# Minibinder mutations against an XRE family transcriptional regulator

The target is an XRE family transcriptional regulator from Hyphomicrobiales.

Target sequence: MEARKLVGWNVRRLRVAEPYTIEELAEKAGVDGSFLARLERGQVNVGVVILDRLRRALGVRLTELFVEPAPGEKPPRPLPPGRRPRQSKSARR

Starting binder: SLEGLSPEEREREEERRRREEEAEELFIRAFIALKRGESRATVERILRRMAEIEPILADISVEDLLPPNISAYLEERLRELRRRRRRQ

In silico complex, binder last:
């Protein structure tokens, strides 16, 4: 898988699992929401500082951004815009 | 965009960008050292230098460089860094 698509796939997977909307993750990571949406689609080439901000916001190690999907695995379905579960918590604190 | 920034604000943004680029070069250098089989201590020294420049990255460790597909990411980053330098 192309590196930008792999990073974007993992960011979306982890964001949806929290869950966060794009706006929520973008605010937490200190990035622009439209930039994050493009990042998740594999349309941007991001530097290590931004990757570190994202993995910190998601509560994971940097390695989680490079996990390969199983053969044939599809990306997670994105959350609808503007909806936030009231109890978005990471259990791994 | 940088339009409308004062000269002082532009200087701070340019310095931040230079710092981030230098730190990313060290990140890439640490990965290359690891793949060439250099010692863990050598890779850790490079990562410590990276963290001195960009402290937000201080939590990055040798283990974060182990995913086998990180090399493709780093090749893209090198091309981006080279492109930015031609603009400076």

All structures and binding effects here are computed rather than measured, so they may be mistaken.

## Trial 1: E24M/F27Y/Y73A

With E24M/F27Y/Y73A, predicted affinity decreases sharply from the starting design, which remains the parent. In helix 4, binder Y73 hydrogen-bonds to the backbone of target V46 and V48 and rests against L51 and F66; alanine touches only A3. In helix 1, M24 and Y27 reach target F66, but the E24 hydrogen bond disappears and the binder shifts. Extra nonpolar contact apparently cannot replace these anchors.

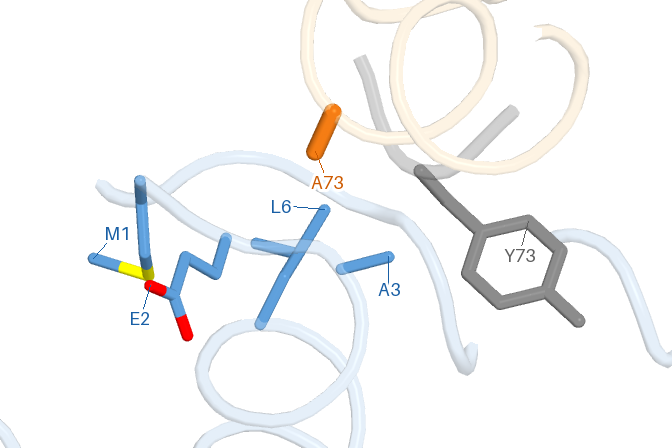
Y73A near target M1, E2, A3 and L6, with the old binder laid onto the new pose (old side chain gray, new orange, target blue). Each close-up shows one of several predicted models, with close polar atoms joined by dashes; the text counts only contacts that most of the models share.

## Trial 2: F27T/D64A

Predicted affinity decreases steeply for F27T/D64A, and the model finds no reliable binding position. In the parent, F27 lies against target V48 and L62, while D64 in helix 3 forms a salt bridge with target R61. Threonine offers less nonpolar surface and alanine has no charge, so either could be responsible.

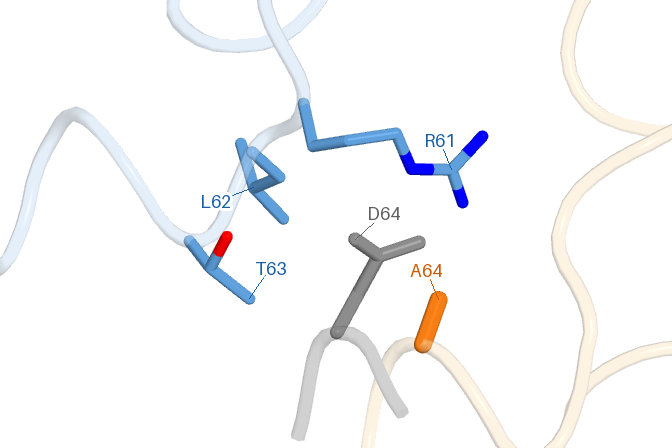
D64A near target R61, L62 and T63, with the variant laid onto the parent's pose.

## Trial 3: D59P/D64T

D59P/D64T decreases predicted affinity. Binder loop residue D59 pairs with target R55 and R61, whereas proline only grazes R55 and R56. T64 also gives up its bridge to target R61. Removing two acids from this arginine-rich surface probably costs electrostatic attraction.

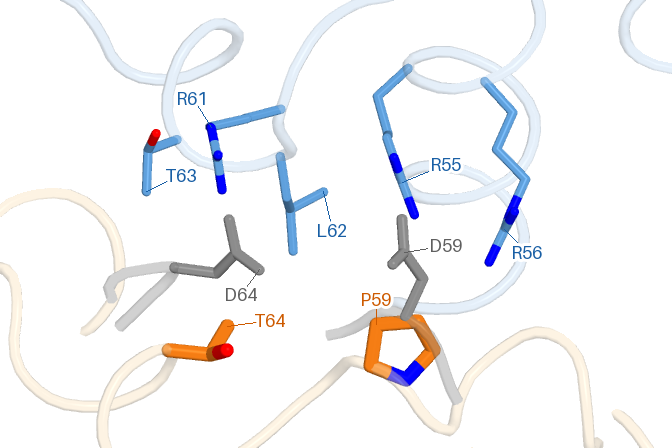
D59P and D64T with target R55, R56, R61, L62 and T63.

## Trial 4: E24N/E38A/I56D

Predicted affinity increases with E24N/E38A/I56D, making this the new parent. Binder N24 keeps the hydrogen bond to the backbone of target V48 and adds one to V49; a short amide plausibly suits that stretch. In the loop, D56 retains its backbone hydrogen bond to target R56 and now packs against it, despite the like charge of nearby D52. Binder position 38 has no lasting contact either way. The gain cannot be assigned to one mutation.

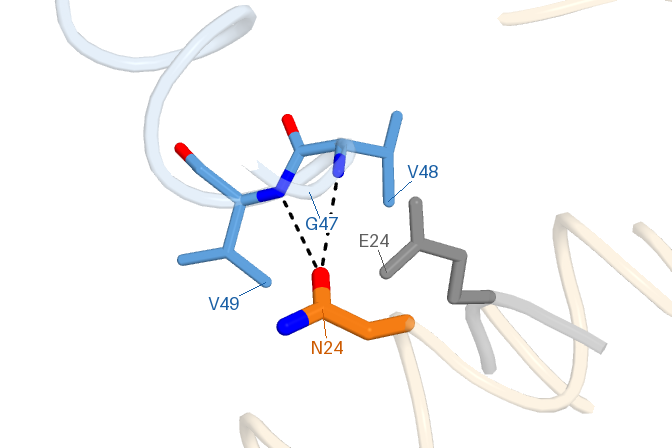
E24N beside target G47, V48 and V49.

## Trial 5: F27W/Y73R/R77P

F27W/Y73R/R77P brings a large decrease in predicted affinity and leaves no dependable pose. The parent's Y73 sits among target residues including V7, V46, L51 and F66, an unlikely home for a charge. Proline cannot reproduce the hydrogen bond from binder R77 to the backbone of target N45 and may distort helix 4. Tryptophan could also crowd target V48.

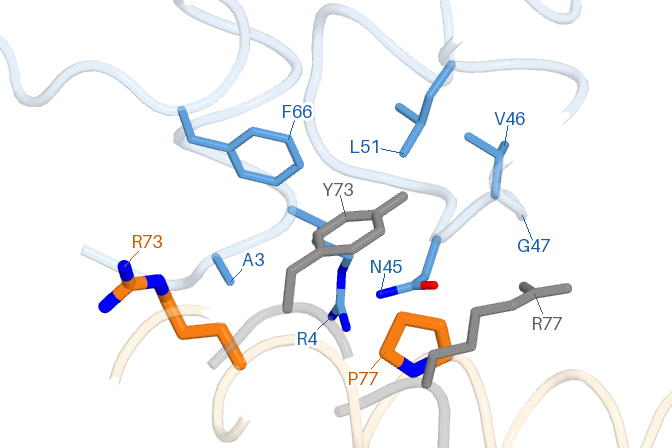
Y73R and R77P near target A3, R4, N45, V46, G47, L51 and F66, with the variant laid onto the parent's pose.

## Trial 6: D56E/N69E

For D56E/N69E, predicted affinity decreases greatly. At binder position 69 in helix 4, glutamate still touches target L6 and F66, but loses the hydrogen bond to the F66 backbone and puts a negative charge beside target E68. Binder E56 stays near target D52 and no longer packs against R56. Charge repulsion is a reasonable suspect.

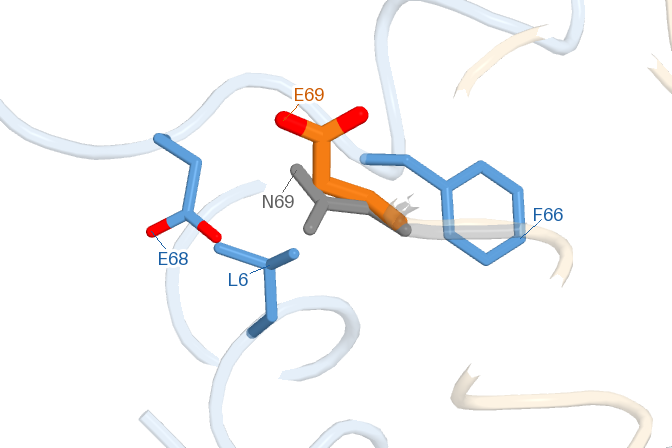
N69E with target L6, F66 and E68.

## Trial 7: I70S/E76R/R77I

Predicted affinity decreases heavily with I70S/E76R/R77I, and the complex can no longer be modelled with confidence. Serine removes the nonpolar bulk that binder I70 sets against target F66. E76R turns a salt bridge with target R4 into likely repulsion, and isoleucine has no polar group to offer target N45.

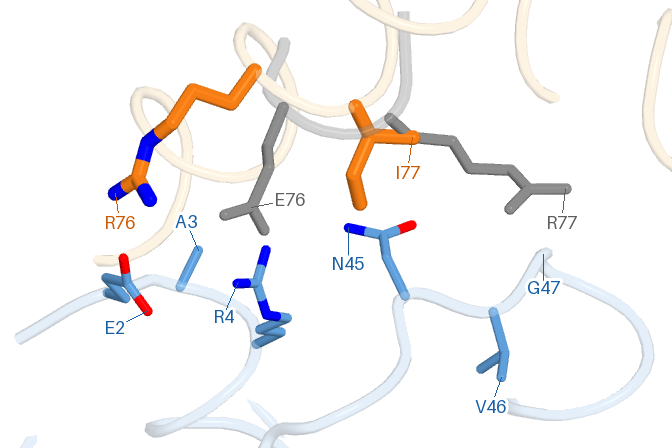
E76R and R77I near target E2, A3, R4, N45, V46 and G47, with the variant laid onto the parent's pose.

## Trial 8: E15A/S71A

E15A/S71A increases predicted affinity and is carried forward as the parent. Neither position holds a steady target contact before or after, and the only addition is binder E76 touching target A3. The contacts explain little, although alanine might stabilize helices 1 and 4, where these residues sit.

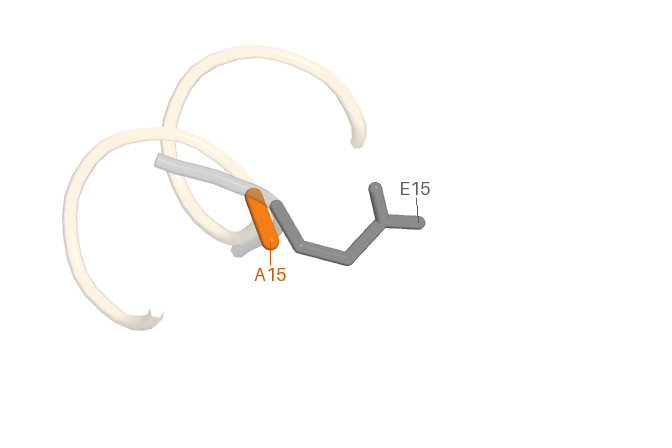
E15A, with no target residue close enough to draw.

## Trial 9: E21R/N69G/R82E

The result of E21R/N69G/R82E is a decrease in predicted affinity. Binder G69 only brushes target L6 and F66 and lacks the asparagine's hydrogen bond to the F66 backbone. The charge reversals in helices 1 and 4 make no lasting target contact, but could act indirectly, so glycine cannot be singled out.

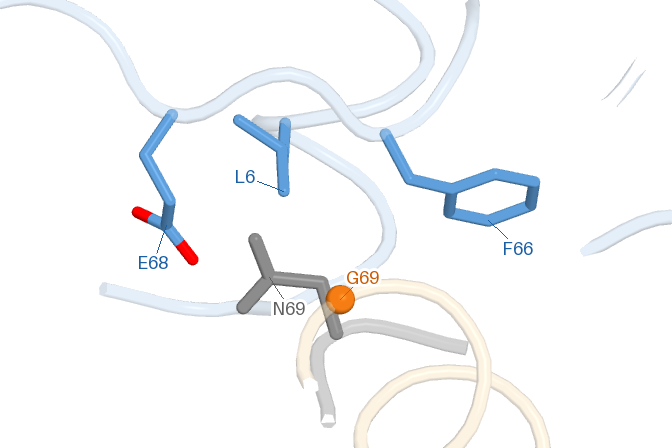
N69G next to target L6, F66 and E68.

## Trial 10: R77Q/R87A

Predicted affinity decreases with R77Q/R87A. Binder R77 lies along target N45, V46 and G47; glutamine gives up that packing but hydrogen-bonds to N45 and the V46 backbone. Binder N24 also loses its bond to target V49, while position 87 stays off the interface. With contacts both gained and lost, the cause is unclear.

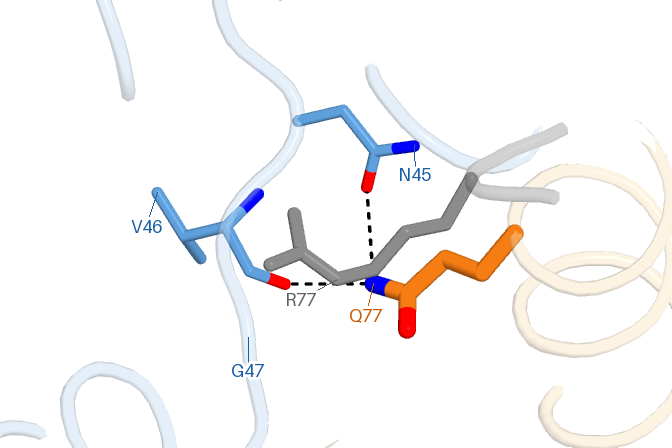
R77Q alongside target N45, V46 and G47.

## Trial 11: E20Q/A23E/N24H

A large decrease in predicted affinity follows E20Q/A23E/N24H, all in helix 1. Binder E20 packs against target V49 and forms a salt bridge with R53, and neutral glutamine does neither. E23 reaches V49 without restoring the bridge, while H24 bonds to the V48 backbone but not to V49. This suggests that the acid's placement matters.

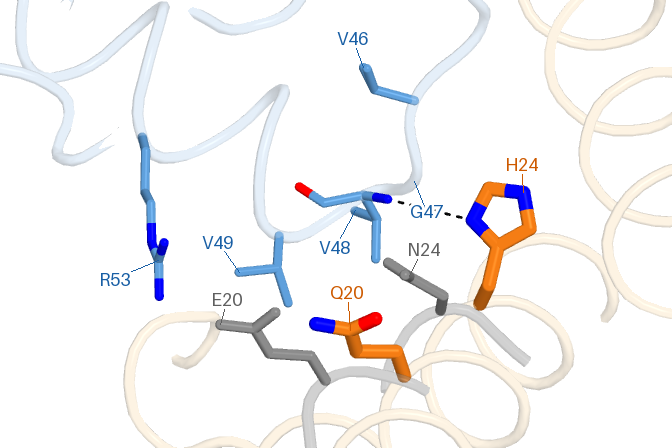
N24H and E20Q with target V46, G47, V48, V49 and R53.

## Trial 12: D56S/I60T/Y73H

D56S/I60T/Y73H decreases predicted affinity. Binder H73 keeps the hydrogen bond to the backbone of target V46 and still touches F66, but loses R4, N45 and L51, so the smaller ring probably underfills the site. In the loop, S56 preserves the backbone bond to target R56, while T60 loses the isoleucine's faint contacts.

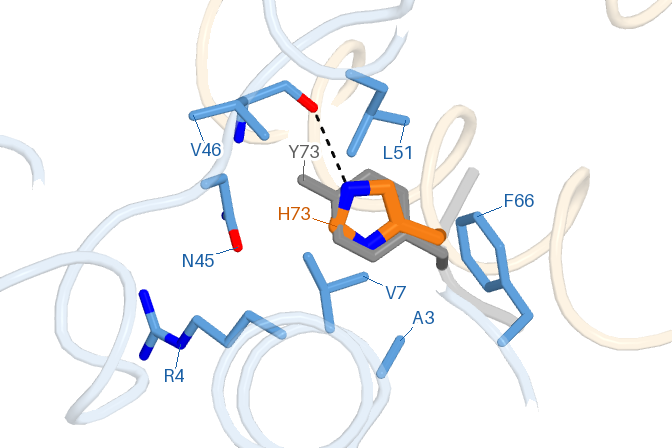
Y73H among target A3, R4, V7, N45, V46, L51 and F66.

## Trial 13: E54N/L57E/D64N

Predicted affinity is essentially unchanged by E54N/L57E/D64N, and the parent stays. In the binder loop, E57 adds contact with target V49 but brings a like charge to D52, effects that may cancel. N54 remains marginal and N64 settles against target L62. The parent's D64 no longer bridges to target R61, which may make its charge dispensable.

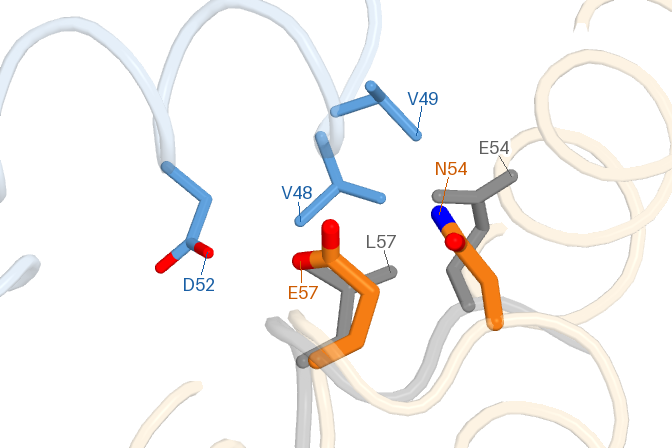
L57E and E54N near target V48, V49 and D52.

## Trial 14: I70T/A72Y/Y73W

With I70T/A72Y/Y73W, predicted affinity decreases sharply. Binder W73 touches target A3, L6 and F66 but loses the tyrosine's hydrogen bonds to N45 and V46. T70 lets go of target F66, and Y72 finds no steady partner. The binder shifts, breaking its E20 bridge to target R53. A larger ring does not appear to fit better.

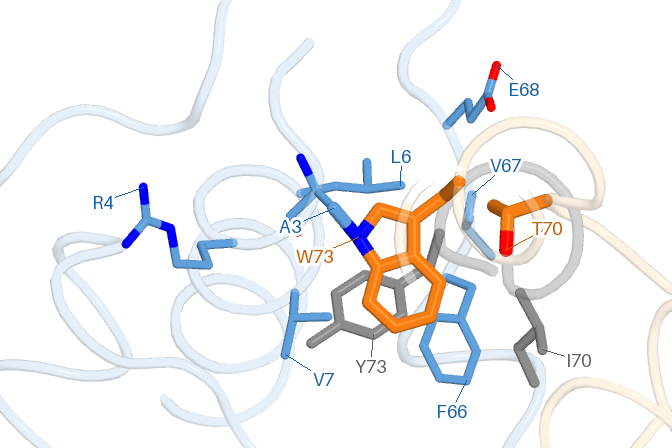
Y73W and I70T near target A3, R4, L6, V7, F66, V67 and E68, with the old binder laid onto the new pose.

## Trial 15: L66R/N69G

Predicted affinity decreases for L66R/N69G. Binder G69 again has only glancing contact with target L6 and F66. Binder position 66, in helix 3, has no steady target contact as leucine or arginine, yet the bridge from binder E20 to target R53 disappears. An indirect effect on the binder's fold is possible.

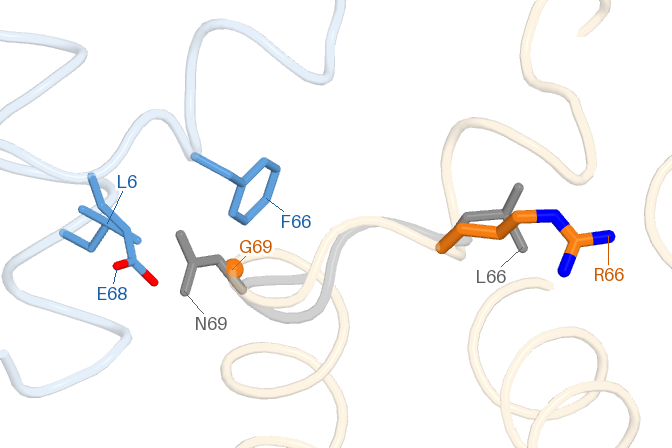
N69G and L66R, with target L6, F66 and E68.

## Trial 16: N69G/L74M/R77Q

N69G/L74M/R77Q increases predicted affinity and becomes the parent. Binder G69 gives up its hydrogen bond to target F66, and Q77 trades packing for bonds to target N45 and V46. M74, in helix 4, has no steady target contact. Elsewhere, binder F27 and I60 gain contact with target L62, and E54 with V49, suggesting a small readjustment.

N69G and R77Q each appeared earlier in variants that lost ground, so context matters. L74M is the new ingredient, but it is not tested alone.

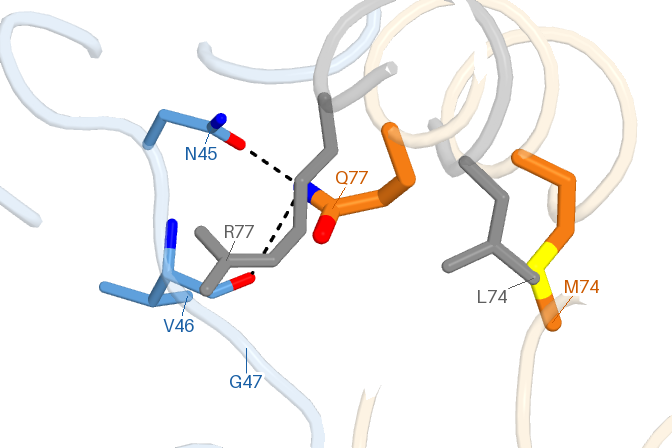
R77Q and L74M, with target N45, V46 and G47.

## Trial 17: E3W/Q77H

Predicted affinity decreases steeply with E3W/Q77H. Binder H77 keeps both of glutamine's hydrogen bonds and adds packing against target N45, while W3 sits in a loop off the interface. These local contacts do not explain the drop, though binder E20 does lose its bridge to target R53.

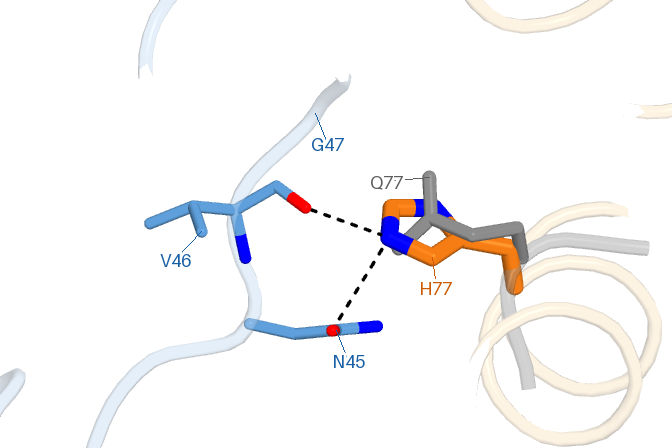
Q77H beside target N45, V46 and G47.

## Trial 18: G69N/I70W/E76N

G69N/I70W/E76N causes a large decrease in predicted affinity. Binder N69 regains its hydrogen bond to the backbone of target F66, and W70 touches L62 as well as F66. However, N76 cannot form the salt bridge to target R4, and binder E20 loses its bridge to R53. The lost charge pairs, or strain from tryptophan, may outweigh the added contacts.

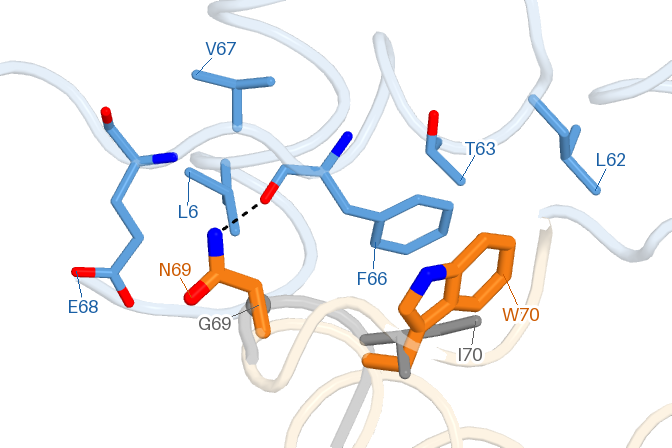
G69N and I70W with target L6, L62, T63, F66, V67 and E68.

## What the predictions favor

The best design comes from trial 16 and carries E15A/E24N/E38A/I56D/N69G/S71A/L74M/R77Q. Its predicted affinity is far above that of the start, and its interface is modelled with confidence.

Final binder: SLEGLSPEEREREEARRRREEEANELFIRAFIALKRGASRATVERILRRMAEIEPDLADISVEDLLPPGIAAYMEEQLRELRRRRRRQ

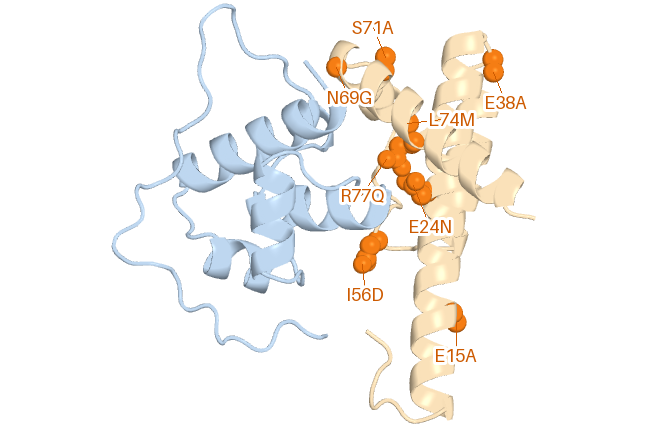
The final complex, with the target pale blue, the binder pale orange and side chains that differ from the start as orange spheres.

Because mutations always come in groups, preferences at single positions are inferences. The predictions favor nonpolar side chains over target V48, L51, L62 and F66, supplied by binder F27, L57, I60, I70 and Y73. Tyrosine seems especially suited to position 73, where it both packs and hydrogen-bonds to the target backbone; every variant replacing it fares worse.

The target's N45–V49 stretch appears to want hydrogen-bonding partners, such as binder N24 and Q77, with arginine also workable at 77. Its arginines favor well-placed acids: binder E20 for R53, D59 for R55 and R56, and E76 for R4. Binder positions 54, 57 and 64 look more tolerant, and glycine at 69 does well only in one combination.

The predictions argue against removing those three acids, placing an acid at binder 69 beside target E68, shrinking binder F27 or I70, or putting tryptophan at 27, 70 or 73. Added contacts alone are a poor guide, and positions away from the interface can still change predicted affinity.